Designing an antibody against a Proteus mirabilis tetratricopeptide repeat protein

The target is a tetratricopeptide repeat protein from Proteus mirabilis, possibly a single domain of it: VKQDYHNAFLWSQKAAEQGEALAQLRLGNLYYDGQGVKQDYHNAFLWTQKAAEQGEALAQLRLGNLYYDGQGVKQDYHNAFLWFQKAAE

The starting binder is an antibody Fv with these two chains: VH: QVQLQQSGAELVKPGASVKLSCTPSGFTIIFFVIQWVKQRPEQGLEWIGRIILLSLSTKYDPKFQGKATITADTSSNTAYLQLSSLTSEDTAVYYCASRWLDPETDGIYEYWGQGTTVTVSS VL: DIEMTQSPSSLGVSVGEKVTMSCKSSQNLFSSSYNKNLLAWYQQKPGQSPKLLIYWASTRYSGVPDRFTGTGSGTDFTLTISSVKAEDLAVYYCQQYYDVILTFGAGTKLELK

Predicted complex (target, then binder):
Amino acid sequence: VKQDYHNAFLWSQKAAEQGEALAQLRLGNLYYDGQGVKQDYHNAFLWTQKAAEQGEALAQLRLGNLYYDGQGVKQDYHNAFLWFQKAAE
Amino acid sequence: QVQLQQSGAELVKPGASVKLSCTPSGFTIIFFVIQWVKQRPEQGLEWIGRIILLSLSTKYDPKFQGKATITADTSSNTAYLQLSSLTSEDTAVYYCASRWLDPETDGIYEYWGQGTTVTVSS
Amino acid sequence: DIEMTQSPSSLGVSVGEKVTMSCKSSQNLFSSSYNKNLLAWYQQKPGQSPKLLIYWASTRYSGVPDRFTGTGSGTDFTLTISSVKAEDLAVYYCQQYYDVILTFGAGTKLELK
Repeated sequence: VKQDYHNAFLWSQKAAEQGEALAQLRLGNLYYDGQGVKQDYHNAFLWTQKAAEQGEALAQLRLGNLYYDGQGVKQDYHNAFLWFQKAAE
Repeated sequence: QVQLQQSGAELVKPGASVKLSCTPSGFTIIFFVIQWVKQRPEQGLEWIGRIILLSLSTKYDPKFQGKATITADTSSNTAYLQLSSLTSEDTAVYYCASRWLDPETDGIYEYWGQGTTVTVSS
Repeated sequence: DIEMTQSPSSLGVSVGEKVTMSCKSSQNLFSSSYNKNLLAWYQQKPGQSPKLLIYWASTRYSGVPDRFTGTGSGTDFTLTISSVKAEDLAVYYCQQYYDVILTFGAGTKLELK
């Protein structure tokens, strides 16, 4: 089970580094939850941002949450609501 | 025009649970964060927590961890506050409120429900 | 949690008087992201829900009369009513929304003499 999470992290990392938006979101989620990798909100923010900038709606929603709560990024309601709006289009 | 409609008054026994509802009208999900606020008789306002309706993400004041559970049904745009293991300390009016920040103007839009009275009687 | 301290707890006033009330926070509420102080003022009349009066410390909410003025920055904030009307009798609360856990002050009750 723990080895399965670490393998999932490694595969997600490979795909995310190649620019795959869903893999970037998945990598962001693994960092956020600390699954297969030590929990790290800063890296969760960075990888989620990459996916959101590629238009991935779920990543835009999560990026909004990260800004709203200041997780891995300075808290910012302005950016939070901007990304929530983008996610809902 | 945005309105927040809250469920009706509750008279409940100690040890029970209650689930209160808050339903926005004229509201799109993108624009609302629903907050819950407690006010005991002749007392001040206590922030309980909030839910982001679009994402269902929640945050609570630590004082309400284990007491309050905030949920939502995105299909009906209804937020809920569940209070568990009720005691006389839970007798209060419970308000929901919504807030939206316009990202272009930084203007805030905020609306409050009418409040729901919960009375815990022995 | 950020503690919010309001003073005085109550004020007796006559219609037409200028009144001020204080709100102090345990932490600086200024956000460089917004270039604003994340402080709000609320009015609650007997039997009614709270109503937002001021946000960003000094911006009046839509429909709020210009006799209500918010000032201050950092940790010290003031709400001023330039000429009190009978309809202004209420409890006034400050609230910080700088932190993810929001907190209210204990309130200042405005009463007729």

The site is mostly helical. It offers a hydrophobic surface of L61, Y68, F81, L82, F84 and A88, bordered by N65, D69 and Q85, and a more polar stretch from K74 through a loop to Y77 and H78. Residues are numbered sequentially along each chain. Binder residues carry VH or VL, and all others belong to the target.

At the start, VH covers the hydrophobic surface, while VL lies mainly along the polar stretch. Each variant is made from the working design, the best so far, and compared with it. Every structure here, and every gain, loss or tie, is estimated by computation rather than measured.

What happens with VH I30L, in CDR-H1? The calculation is essentially indifferent, and the working design stays. Isoleucine rests against A88, whereas leucine, the same size but branched differently, finds no lasting contact. This touch at the edge of the site seems to matter little.

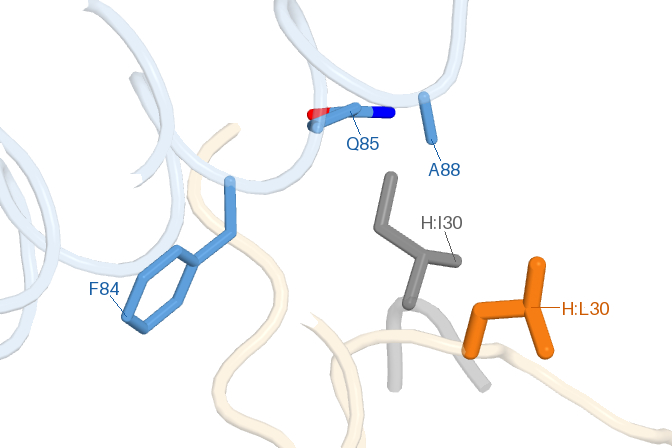
VH I30L beside target F84, Q85 and A88, with the old side chain in gray, the new one in orange and target residues in blue. Throughout, dashed lines are the polar contacts of just the one model drawn; the text follows the consensus of the predictions, so the two can differ.

How does a variant combining VH S55Y, VH K59L and VL S33F fare? It is disfavored by the calculation and set aside. In CDR-H2, VH S55 hydrogen-bonds to N65 and VH K59 lies against D69, while VL S33 in CDR-L1 only grazes K74, Q75 and D76. The variant cannot be placed reliably on the target, so its contacts are unknown. Two serines become bulky rings and a positive charge disappears beside an acid, and any of these could be responsible.

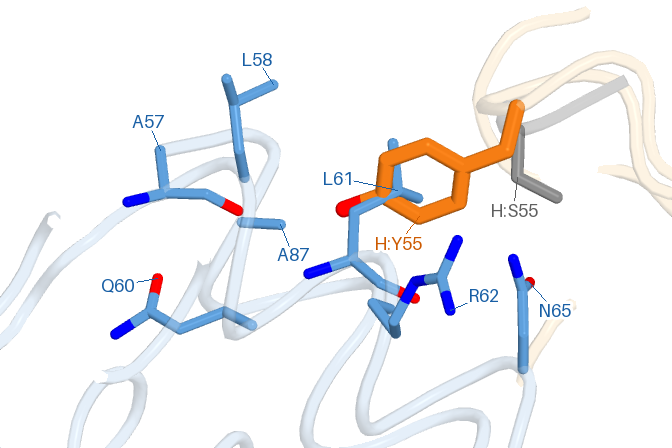
VH S55Y near target L61, R62 and N65, with the variant laid onto the earlier design's pose.

What about VH S55N on its own? The calculation disfavors it, so serine stays. Asparagine could in principle take over the hydrogen bond to N65, but no trustworthy arrangement of the complex emerges. Polarity alone appears insufficient here, perhaps because the amide is longer than the hydroxyl it replaces.

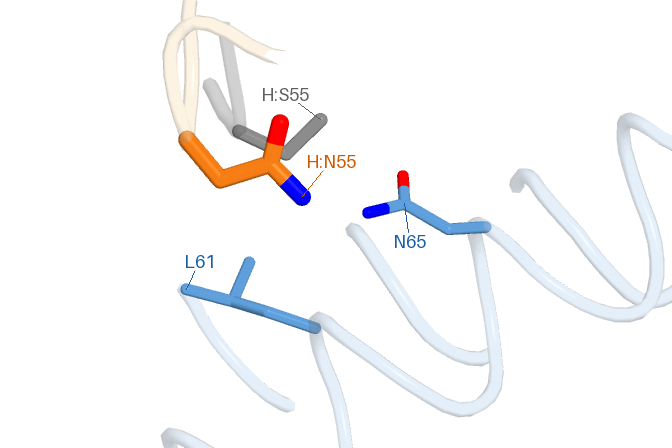
VH S55N with target L61 and N65.

Does VH L101V, in CDR-H3, make a difference? The calculation finds little to choose between them, and leucine is retained. Leucine reaches Y77, H78 and F81, while the shorter valine reaches only Y77. Meanwhile VH F31 settles against F81, which may make up for the loss.

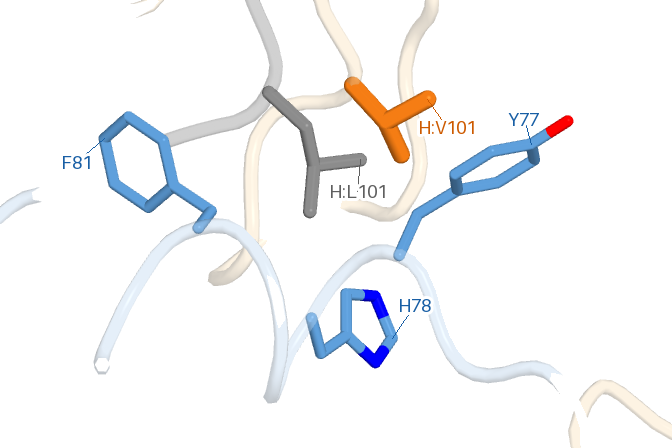
VH L101V with target Y77, H78 and F81.

What does VL Y97L do in CDR-L3? This mutation is favored by the calculation and enters the working design. The tyrosine hydrogen-bonds to Y77 through its backbone, while the leucine only brushes that residue. Elsewhere, VH F31 gains F81 and A88, and VH L101 gains Y68 but leaves H78. VH V33 loses Y68, and the backbone of VH P103 loses its hydrogen bond to H78. The local contact does not explain the gain, but removing the ring may let the binder seat differently on the hydrophobic surface.

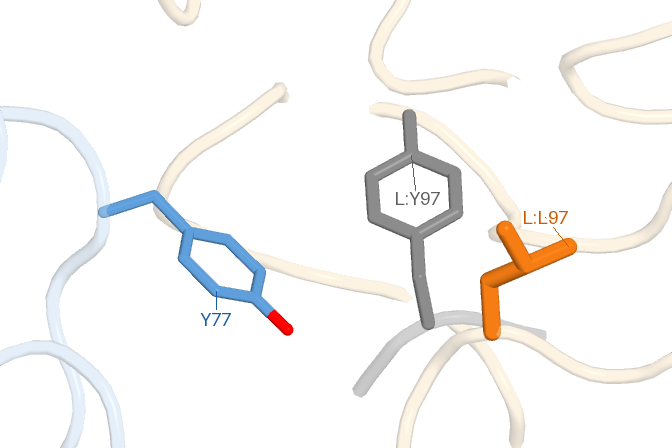
VL Y97L beside target Y77.

Suppose VL S33L, VL Y34T and VL L97M are made together: what follows? The calculation disfavors the trio, and none is kept. VL S33, by now hydrogen-bonded to the Y77 backbone and through its own backbone to H78, becomes a leucine lying against the charged K74 and D76. VL T34 gives up the tyrosine's contact with Y77, and VL M97 is as marginal as the leucine was. VH V33 regains Y68 and VH W100 meets F81, but the weaker hold on the polar stretch plausibly outweighs this.

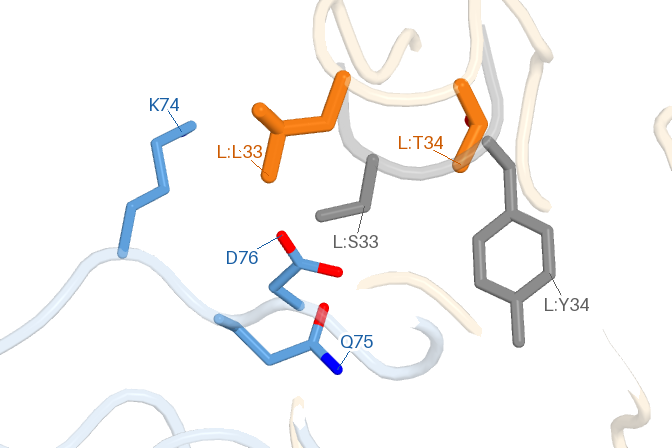
VL S33L and VL Y34T near target K74, Q75 and D76, with the old binder laid onto the new pose.

How do VH G107P, VL Y34N and VL L102P perform as a set? They are favored by the calculation, and all three are carried forward. Where VL Y34 simply leaned on Y77, asparagine hydrogen-bonds to Q75 and the Y77 backbone, a natural role for an amide facing exposed polar groups. VL S33 now bonds to the Q75 backbone, the VL L97 backbone bonds to Y77, and VH V33 returns to Y68. Neither proline site holds a lasting target contact before or after, though prolines could stiffen CDR-H3 and CDR-L3. The credit cannot be divided among the three.

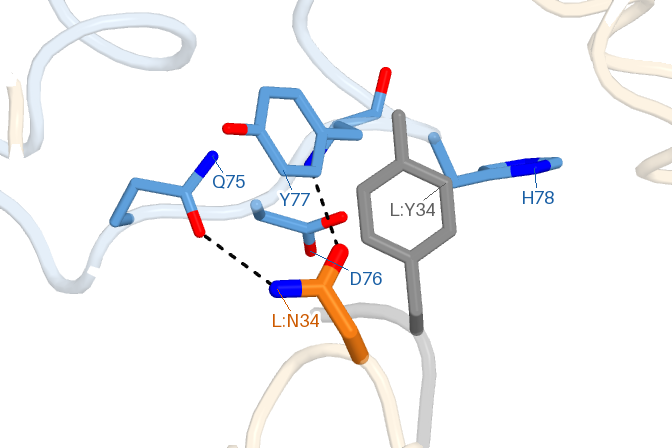
VL Y34N with target Q75, D76, Y77 and H78, with the old binder laid onto the new pose.

And what of VH F32S, in CDR-H1? The calculation favors it, and serine joins the working design. Neither side chain holds a stable contact with the target, yet the neighbors respond: VH I30 meets A88, and VH F31 adds F84 and Q85. Removing the bulky ring probably lets the loop lie closer to the helix.

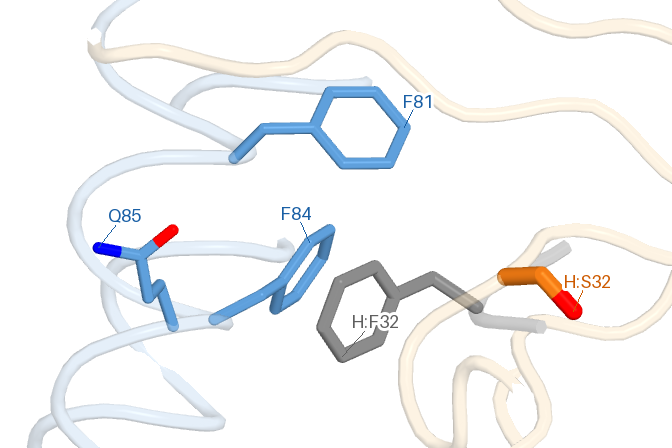
VH F32S near target F81, F84 and Q85.

What is the effect of VL L38Q, in CDR-L1? It is strongly disfavored by the calculation, so leucine remains. The leucine only skims Q75 and Y77, and glutamine only skims Y77. However, VL N34 loses its hydrogen bonds to Q75 and the Y77 backbone. The leucine likely supports the loop shape that presents this asparagine, which would make it far more important than its own contacts suggest.

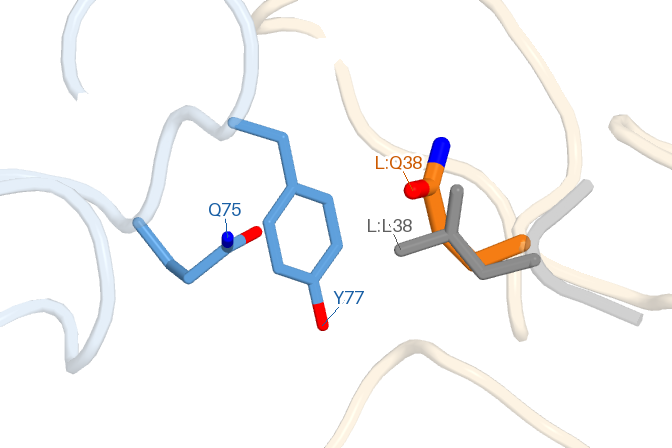
VL L38Q with target Q75 and Y77.

Where does the combination of VH S32F, VH D106G and VL P102K lead? The calculation disfavors this variant, and it is dropped. The restored VH F32 still sits away from the target, VH G106 lacks the aspartate's hydrogen bond to H78, and VL K102 makes a new one to Y77. CDR-H3 picks up contacts with F84, H78 and Y77, but VH V33 and VH W100 leave F81, and the VH P103 backbone no longer bonds to H78. Undoing a favored mutation may contribute, though this variant cannot separate the causes.

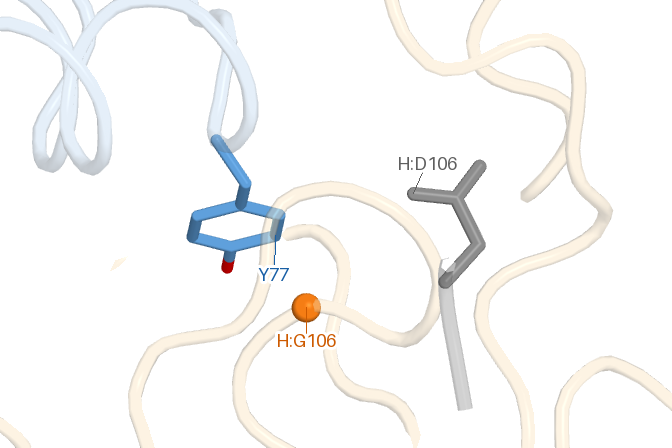
VH D106G near target Y77, with the old binder laid onto the new pose.

What does VH D106G do alone? It is disfavored by the calculation, and aspartate stays. The side-chain hydrogen bond to H78 goes, as does the one from the VH P103 backbone. VH V33 also leaves F81 and VH I30 leaves A88, while VL S32 gains a bond to K74. Such scattered changes suggest that a flexible glycine unsettles CDR-H3 and shifts the binder.

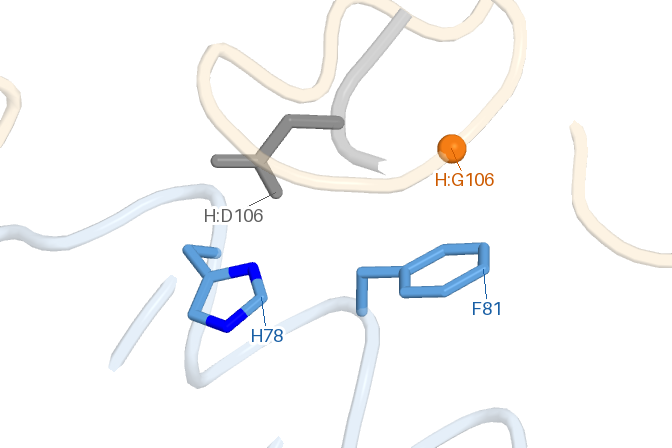
VH D106G with target H78 and F81.

And VL P102K alone? It comes out about even in the calculation, so the working design keeps proline. Lysine reaches Y77 with a hydrogen bond that proline cannot make, while VH D106 loses its bond to H78. The two may cancel. Since that bond can be traded away, the aspartate's value may lie partly in shaping its loop.

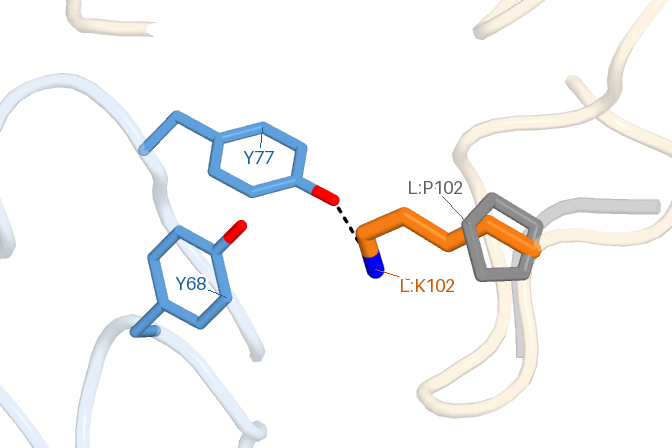
VL P102K with target Y68 and Y77.

How is VH S55V received? The calculation disfavors it heavily, and it is discarded. Serine here both touches L61 and hydrogen-bonds to N65, whereas valine keeps only the L61 contact. CDR-H1 suffers too, with VH I30 leaving A88 and VH F31 leaving F81 and F84. Taken with the asparagine result, this suggests a position that needs both small size and a hydrogen-bonding group.

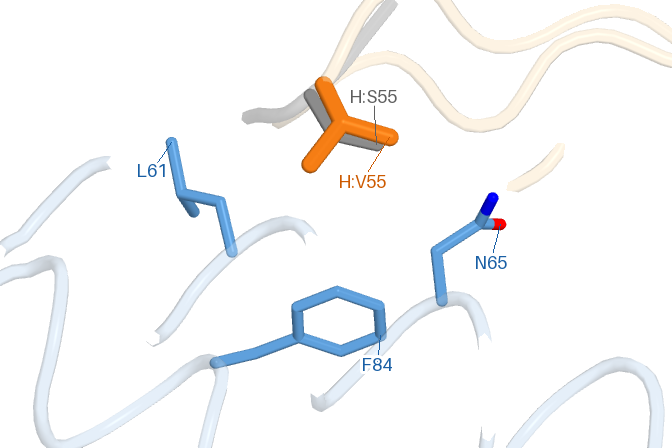
VH S55V with target L61, N65 and F84.

What comes of pairing VH S55Y with VH L101F and VL S33T? This variant is strongly disfavored by the calculation and goes no further. VH Y55 keeps L61 and bonds to R62 instead of N65, which passes to VH S57 and VH I52. VH F101 adds Y77 to its F81 contact, VH W100 reaches F84, and VL T33 keeps the Q75 backbone bond while touching K74 and D76. Yet CDR-H1 again loses contacts with A88, F81 and F84. The echo of the valine variant points toward VH position 55, although the other mutations may share the blame.

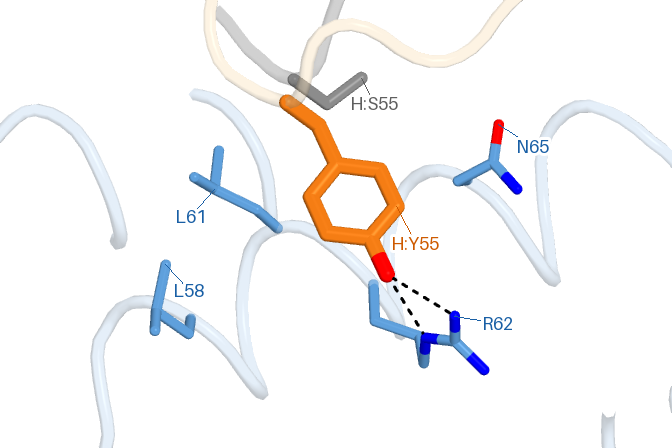
VH S55Y with target L58, L61, R62 and N65.

What happens under VH R50M, VH I52A and VH P103S? The calculation disfavors them by a wide margin, leaving the working design unchanged. In CDR-H2, VH R50 lies on Y68 and forms a salt bridge with D69, and VH I52 covers Y68 and F84. In CDR-H3, VH P103 fits against F81, L82 and Q85 while its backbone bonds to H78. The variant has no dependable modelled placement. Losing a charge, hydrophobic bulk and a rigid ring at once probably removes too much, though no single cause can be picked out.

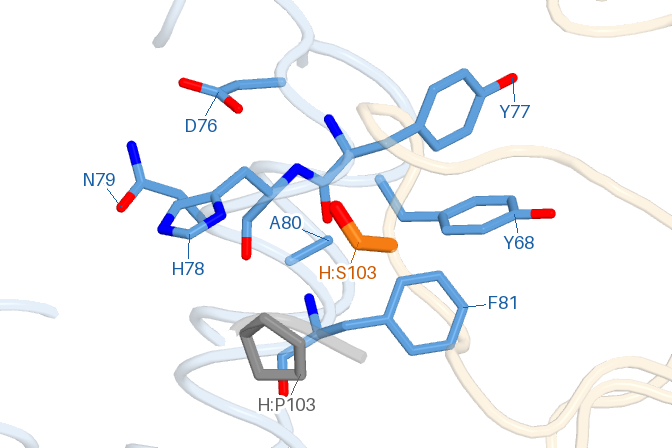
VH P103S near target Y77, H78 and F81, with the variant laid onto the earlier design's pose.

The best design overall carries VH F32S and G107P with VL Y34N, Y97L and L102P. The calculation favors it greatly over the start, and its predicted interface is moderately confident.

Its sequences are: VH: QVQLQQSGAELVKPGASVKLSCTPSGFTIIFSVIQWVKQRPEQGLEWIGRIILLSLSTKYDPKFQGKATITADTSSNTAYLQLSSLTSEDTAVYYCASRWLDPETDPIYEYWGQGTTVTVSS VL: DIEMTQSPSSLGVSVGEKVTMSCKSSQNLFSSSNNKNLLAWYQQKPGQSPKLLIYWASTRYSGVPDRFTGTGSGTDFTLTISSVKAEDLAVYYCQQLYDVIPTFGAGTKLELK

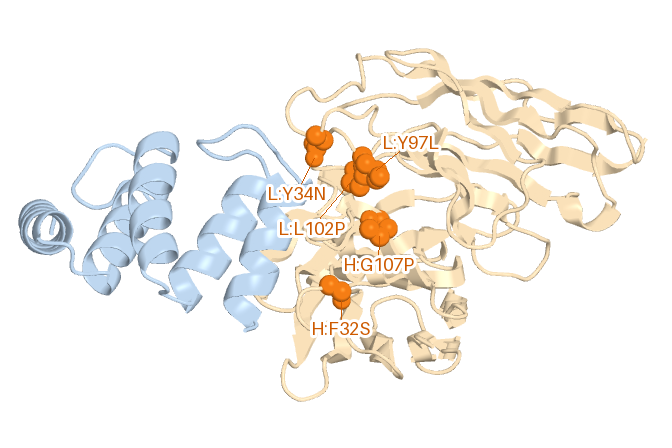
The whole final complex, with the target in pale blue, the binder in pale orange and side chains that differ from the start as orange spheres.

So what does this target want from a binder? The predictions favor hydrophobic and aromatic cover over its helical face: VH F31, V33, W100, L101 and P103 around F81, VH I52 across Y68 and F84, and VH L54 on L61 and A88. At the border, they favor a small hydroxyl at VH S55 for N65 and an aspartate at VH D106 near H78. The VH R50 salt bridge to D69 persists in the best design, though it is never tested alone. Along Q75 and Y77, the favored arrangement uses compact hydrogen-bonding side chains, VL S33 and VL N34, apparently supported by VL L38, with VL W56 resting on Y77.

The predictions also favor serine over phenylalanine at VH position 32 and leucine over tyrosine at VL position 97, while tolerating modest swaps at VH positions 30 and 101. They argue against larger or nonpolar replacements for VH S55, glycine in place of VH D106 and glutamine in place of VL L38.